# Designing a minibinder against Quercus suber Pds5

The target is sister chromatid cohesion protein Pds5 from Quercus suber, possibly a single domain of it.

Target sequence: MTAFDREFEKEIKEAGNTLLNPPPSIDDLLTLLDKVENLLAYVVQEPSKSMQDALLPSVKALITNKLLRHAEMDVKVSVLSCLIEITRIIAPNAPYKDEQMKEIFQLILAAFENVSYVYSLL

Starting minibinder: MNPFILVRLLFLLYRILREGGPIDPAEVRRRAEEALREAGPDTREWSRRFRRYVREDPEFQRQLRRALRWLERRGLLEAVEEVARRY

Predicted starting complex, target first:
């Protein structure tokens, strides 16, 4: 494992730990979520054990009520974007409980229904 | 049809629509292929859960049906199904 690989894993782990104690500012939180999504986009499927460990803080944080059920829609959308990347990375594993997975799917369907309704009015 | 791919495609469409971007079958296929080029992950557990939710939860089923009808009315359903079938 290269020095670049260790630094990348460290950055992923630190961003996930920050998500566990998210900033109160909506703008700062959205910036953090964009950073997390961009980092996750570079993670290959079926990651090494050390990368799996680095991902754990994000895996745990993104499903918390304060993030997944945040009052601000833009935050919920960014959380869902990160969760979609996590599902790509960790497949075939499904680390979330049945009720959590159902809620993730329902939030995606609800977001689509809302915007598709607005689009249909145009 | 692979429900993981379906969910990713619906979220992709959501983002495009939110931005006011164009939605047509060619754009859906192009964006989907970019999003999925990295490999088709094994999604059997996700698929099993999704199918159970559709079978057992009437509200989930209604939400899904509305999304699919919208795609059909816009001529997008065939493109979405073609992509979802490949993975």
């Amino acid at each position: 494992m290269t020095a670049f690989d260790r630094e990348f894993e460290k950055e992923i782990k630190e961003a996930g730990n920050t998500l566990l104690n998210p900033p109160p500012s909506i703008d700062d939180l959205l910036t953090l979520l964009d950073k997390v999504e961009n980092l996750l986009a570079y993670v290959v499927q079926e990651p090494s054990k050390s990368m799996q460990d680095a991902l754990l803080p994000s895996v745990k944080a993104l499903i918390t009520n304060k993030l997944l059920r945040h009052a601000e829609m833009d935050v919920k959308v960014s959380v869902l974007s990160c969760l979609i990347e996590i599902t790509r990375i960790i497949a075939p594993n499904a680390p979330y409980k049945d009720e959590q997975m159902k809620e993730i799917f329902q939030l995606i369907l609800a977001a689509f229904e809302n915007v598709s309704y607005v689009y249909s009015l145009l | 049809m692979n429900p993981f791919i379906l969910v990713r495609l619906l979220f992709l469409l959501y983002r495009i629509l939110r931005e006011g971007g164009p939605i047509d079958p060619a754009e859906v296929r192009r964006r989907a292929e970019e999003a999925l080029r990295e490999a088709g992950p094994d999604t059997r557990e996700w698929s099993r859960r999704f199918r159970r939710y559709v079978r057992e939860d009437p509200e989930f089923q209604r939400q899904l049906r509305r999304a699919l009808r919208w795609l059909e009315r816009r001529g997008l359903l065939e493109a979405v199904e073609e992509v979802a079938r490949r993975y």

All structures and effects on binding described here come from computer modelling, and none has been measured.

## Around target Phe105 and Asp98

The first variant changes binder Val7 to Asp, and predicted affinity falls sharply. Val7, in the binder's first helix, rests against target Phe105 and Ile108. With Asp there, the binder can no longer be placed on the target with confidence. The likely problem is that a carboxylate gives up water on entering this greasy patch and finds no partner to compensate.

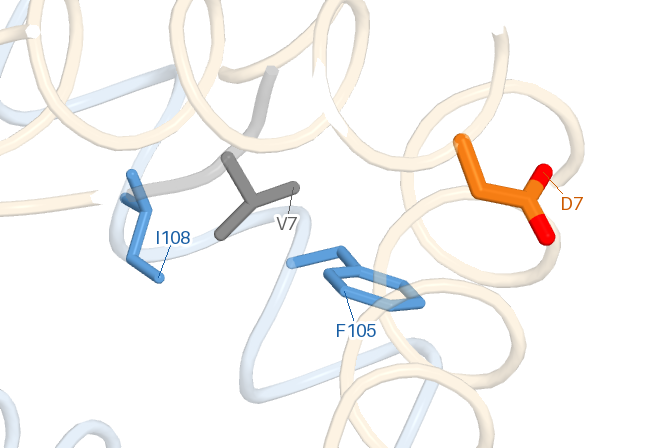
Val7 to Asp, laid onto the earlier design's pose beside target Phe105 and Ile108, with the old side chain gray, the new one orange and target residues blue. The close-ups each come from a single predicted structure, whose polar contacts are dashed; the description keeps to bonds found in a majority of the models.

Changing binder Tyr53 to Arg is predicted to be strongly deleterious. From helix 3, the tyrosine hydrogen bonds to the side chain and backbone of target Asp98 and lies against Asp98, Lys102 and Phe105. The variant has no reliable pose. Arg might seem a natural partner for Asp98, but it gives up the flat ring and would bring positive charge near Lys102, either of which could be costly.

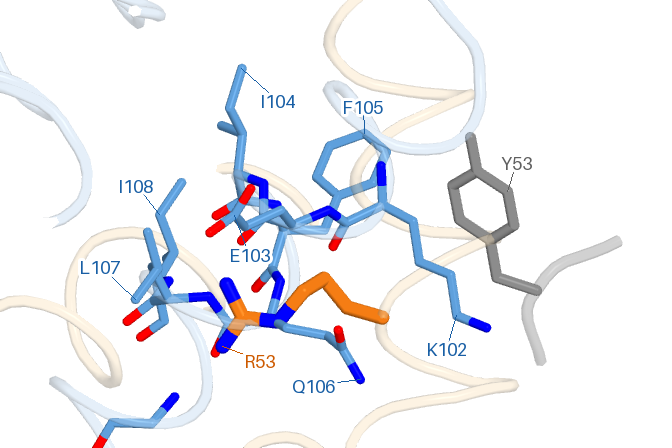
Tyr53 to Arg, overlaid on the earlier design's pose, with target residues including Lys102, Phe105 and Gln106.

With binder Phe60 to Leu, the modelled interface improves. In helix 4, Phe60 contacts target Phe105, Gln106 and Leu109, whereas the smaller Leu keeps only Gln106, so local contacts do not explain the gain. Elsewhere, binder Ile23 reaches target Tyr119 and binder Tyr53 reaches target Met101. Target Arg88 loses both an unfavorable neighbor, binder Arg8, and a salt bridge, to binder Glu38. Perhaps the slimmer side chain lets the binder settle better as a whole. Leu60 enters the working design.

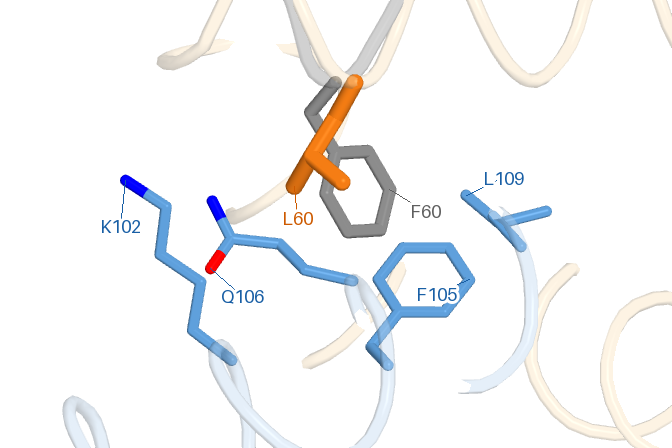
Phe60 to Leu, with target Lys102, Phe105, Gln106 and Leu109.

The variant carrying binder Arg49 to Asn ranks lower. Arg49 extends from helix 3 to form a hydrogen bond with the backbone of target Tyr96 and a salt bridge with Asp98. Asn makes no lasting contact with the target, and nearby binder Trp46 loses touch with target Thr87 and Ile90. Asn is polar too, but it probably lacks the reach, and it has no charge to offer Asp98.

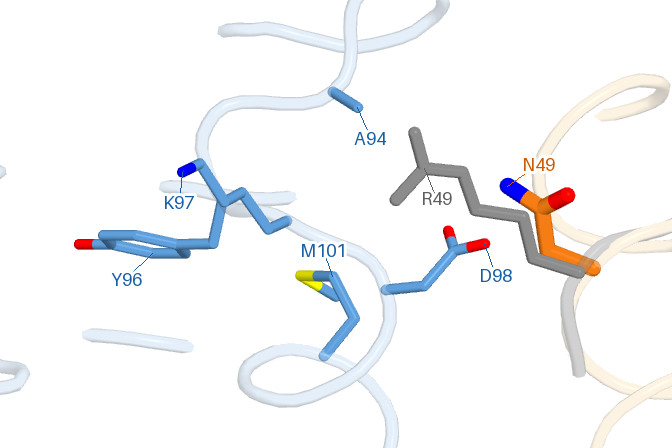
Arg49 to Asn, with target Ala94, Tyr96, Asp98 and Met101.

When binder Val7 goes to Arg, the modelled interface deteriorates severely. The valine's contacts with target Phe105 and Ile108 give way to a complex with no dependable pose. Since Asp has the same effect, the sign of the charge seems unimportant, and this nonpolar site probably accepts neither.

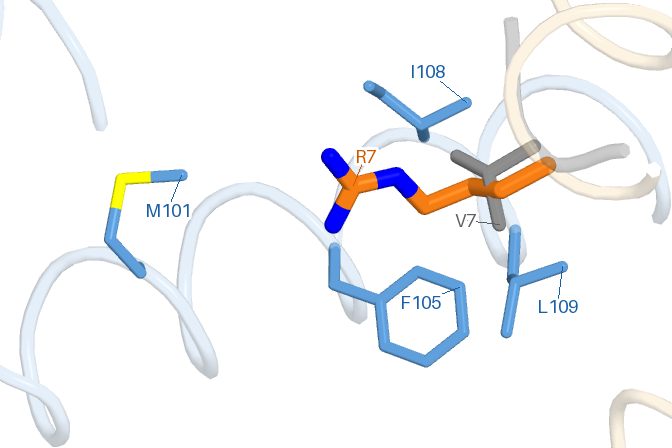
Val7 to Arg, superposed on the earlier design's pose, with target Met101, Phe105, Ile108 and Leu109.

## Across the face, from target Leu109 to Glu85

Next comes binder Gln63 to Leu, and predicted affinity rises substantially. Gln63, in helix 4, touches only target Leu109. Leu keeps that contact and spreads onto Gln106 and Ala110, plausibly because a branched hydrocarbon covers this largely nonpolar stretch better than an amide can. Helix 1 adjusts too: binder Pro3, Phe4 and Val7 pick up target Phe105, Arg88 and Ile84, respectively, while binder Tyr14 leaves target Ala111 and Phe112. The working design now carries both Leu60 and Leu63.

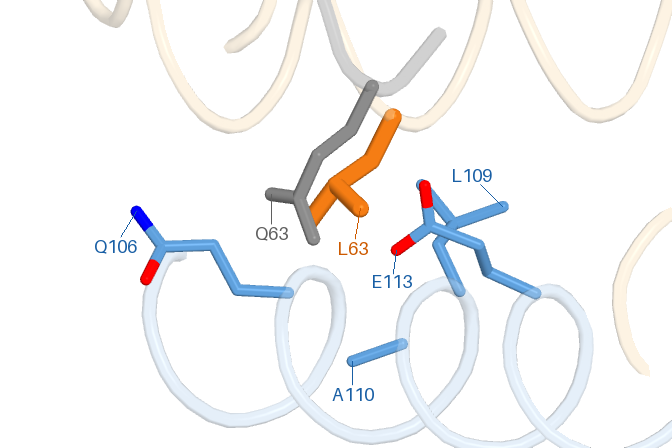
Gln63 to Leu, with target Gln106, Leu109, Ala110 and Glu113.

The variant with binder Tyr53 to Phe ranks far lower. The ring still lies against target Asp98, Met101, Lys102 and Phe105, but without the hydroxyl there is no hydrogen bond to Asp98. The helix 1 contacts gained with Leu63 also disappear, so the effect is not purely local. Taken with the Arg variant, this suggests that the site needs a ring and a hydrogen bond donor together, as tyrosine provides.

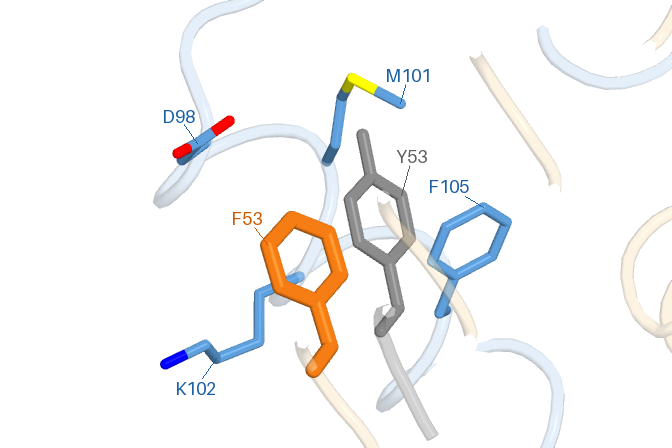
Tyr53 to Phe, with target Asp98, Met101, Lys102 and Phe105.

Binder Leu13 to Ile is predicted to be neutral. Both side chains sit against target Phe112 from helix 1, and only a little changes elsewhere, such as binder Arg18 meeting target Val115 and binder Phe11 leaving target Ile84. This contact apparently accepts either branching pattern in a hydrocarbon of this size. The working design keeps Leu13.

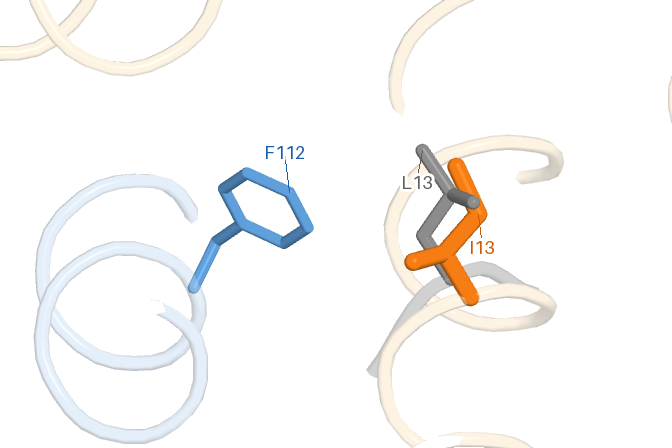
Leu13 to Ile, beside target Phe112.

For binder Arg8 to Phe, predicted affinity falls steeply. In the working design, this helix 1 arginine forms a salt bridge with target Glu85, although it also sits near the positive charge of target Arg88. Phe removes both interactions and leans on target Ile84 instead, while binder Val7 loses Ile84 and the start of the helix shifts its contacts. The salt bridge may be worth more than the repulsion costs, or the ring may displace its neighbors. Either way, an added hydrophobic contact does not guarantee a better design.

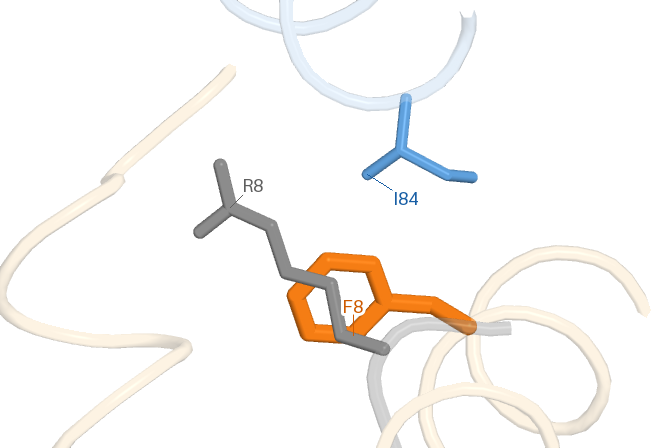
Arg8 to Phe, beside target Ile84, with the old binder laid onto the new pose.

## Where binder helices 3 and 4 meet the target

Replacing binder Leu60 with Asn makes the modelled interface deteriorate markedly. In the current working design, Leu60 touches target Phe105 as well as Gln106. Asn still reaches Phe105 and even hydrogen bonds to Gln106, while contacts further off are reshuffled, including the loss of binder Pro3 from target Phe105. The new bond probably cannot repay the cost of putting an amide against an aromatic ring. Leu outranks both Phe and Asn here, which points to a nonpolar side chain of moderate size.

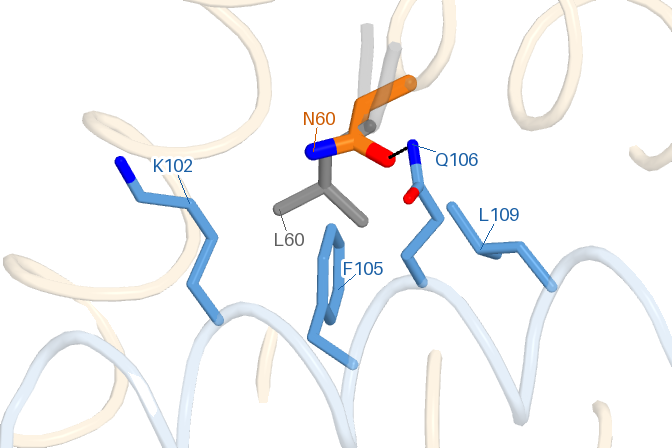
Leu60 to Asn, with target Lys102, Phe105, Gln106 and Leu109.

Binder Phe50 to Ile is predicted to be deleterious. Both residues contact target Phe105 from helix 3, so the partner is unchanged, but Ile cannot offer a ring-to-ring fit. The variant also loses the salt bridge between binder Arg8 and target Glu85, along with contacts made by binder Pro3 and Phe4. The larger ring may help hold the neighboring helices in position.

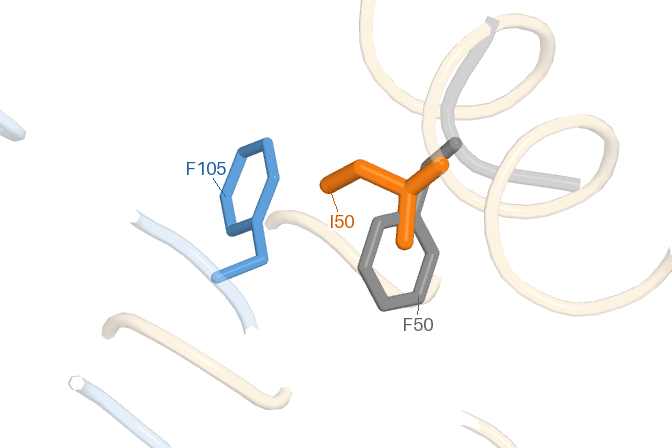
Phe50 to Ile, beside target Phe105.

Taking binder Phe50 to Asn gives a variant that ranks much lower. Where Phe lies against target Phe105, Asn leaves the whole binder without a trustworthy placement. The order at this position, Phe above Ile above Asn, suggests that nonpolar character is the basic requirement and that aromatic size or shape adds to it.

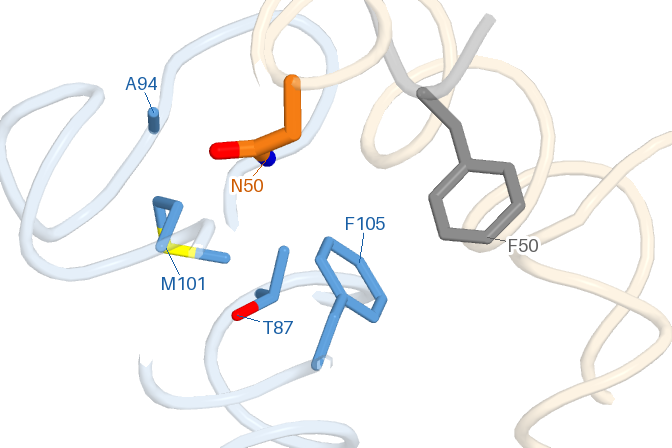
Phe50 to Asn, set on the earlier design's pose, with target Thr87, Ala94, Met101 and Phe105.

With binder Trp46 to Phe, predicted affinity falls a long way. The indole of this helix 3 residue spans target Thr87, Ala91, Ala94, Met101 and Phe105, and the smaller ring retains only Phe105. Binder Arg49 regains its links to target Tyr96 and Asp98, but these do not make up the difference. The hollow between the target's loop and its flanking helices seems to need the full breadth of tryptophan.

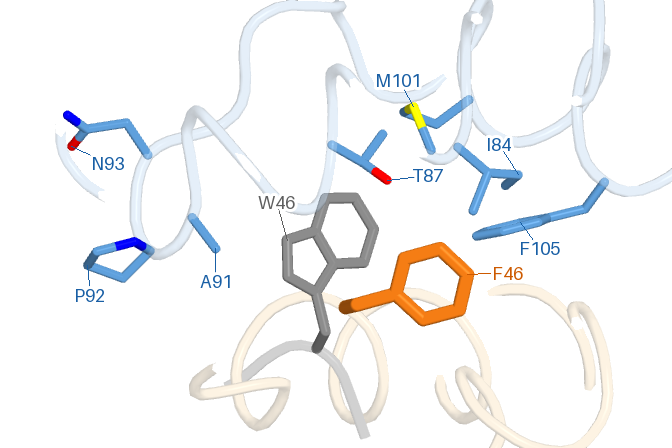
Trp46 to Phe, with target residues including Thr87, Ala91, Met101 and Phe105.

## Target Ile84, Ile108 and Leu109

Binder Phe11 to Tyr is predicted to be highly deleterious. Phe11 projects from helix 1 into a mostly nonpolar pocket lined by target Val77, Leu80, Ser81, Ile84 and Ile108. Tyr only grazes target Glu37, Val77 and Ser81, having lost Leu80 and both isoleucines. The pocket probably has no room or suitable partner for a hydroxyl. The same group that is favored at binder position 53, where an aspartate receives it, is a liability here.

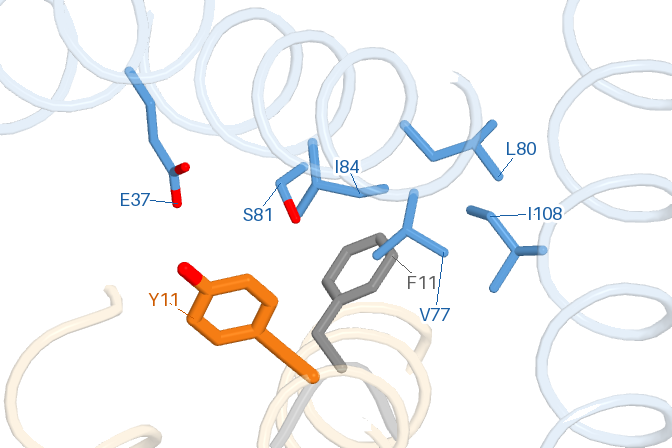
Phe11 to Tyr, with target Glu37, Val77, Leu80, Ser81, Ile84 and Ile108.

When binder Leu63 becomes Val, the variant ranks lower. Leu covers target Gln106, Leu109 and Ala110, while Val reaches only Leu109, just as the original Gln did. Binder Phe11 also loses target Ile84. Being hydrophobic is apparently not enough, and the side chain needs length as well. Valine's weaker tendency to form helices may contribute.

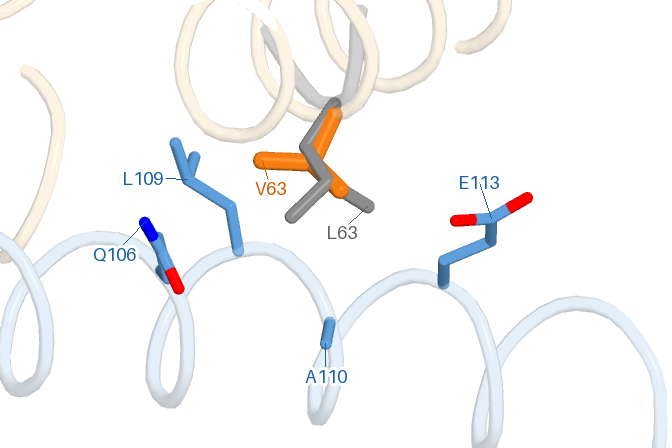
Leu63 to Val, with target Gln106, Leu109, Ala110 and Glu113.

Changing binder Val7 to Asn causes the modelled interface to deteriorate drastically. Val7 now nestles among target Ile84, Phe105 and Ile108, and with Asn no convincing pose emerges. Because Asn is uncharged and close to Val in size, polarity itself is the simplest explanation covering Asp, Arg and Asn alike.

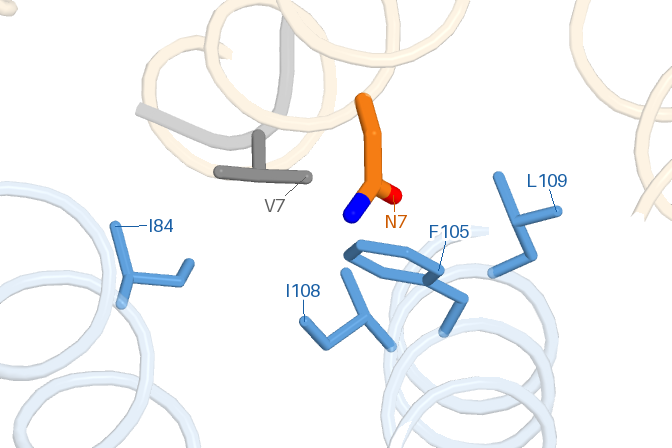
Val7 to Asn, with target Ile84, Phe105, Ile108 and Leu109.

## What this target wants from a binder

The best design overall is the starting minibinder with Phe60 to Leu and Gln63 to Leu. It ranks far higher than the start, and its interface is predicted with confidence.

Final sequence: MNPFILVRLLFLLYRILREGGPIDPAEVRRRAEEALREAGPDTREWSRRFRRYVREDPELQRLLRRALRWLERRGLLEAVEEVARRY

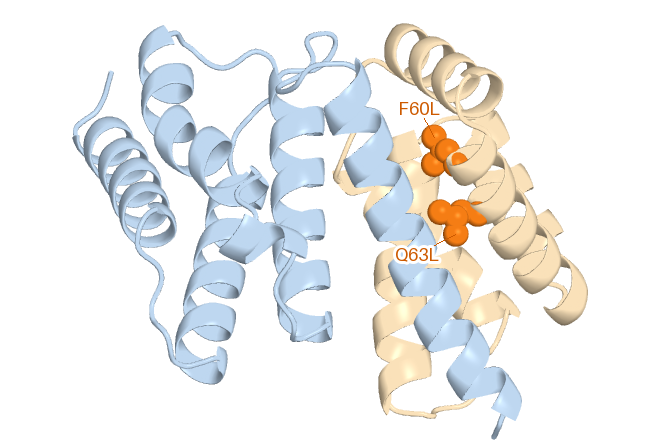
The whole final complex, with the target pale blue, the binder pale orange and the side chains changed from the start, Leu60 and Leu63, as orange spheres.

The predictions favor a closely fitted nonpolar core around target Ile84, Phe105 and Ile108. On the binder, that means a small hydrophobic residue such as Val at position 7, Phe in the pocket at 11, the broad ring of Trp at 46 and Phe at 50. Along target Phe105 to Ala110, they favor Leu at binder positions 60 and 63, which does better than a bulkier ring at the first and a shorter branch at the second. Binder position 13, against target Phe112, accepts Leu or Ile.

Around that core, the predictions favor polar groups that reach a specific partner: the hydroxyl of binder Tyr53 for target Asp98, binder Arg8 for target Glu85, and the long side chain of binder Arg49 for the target backbone between Pro92 and Tyr96. They argue against charges or amides at binder position 7, amides at 50 and 60, a hydroxyl on the ring at 11, and smaller side chains at 46, 49, 50 and 63.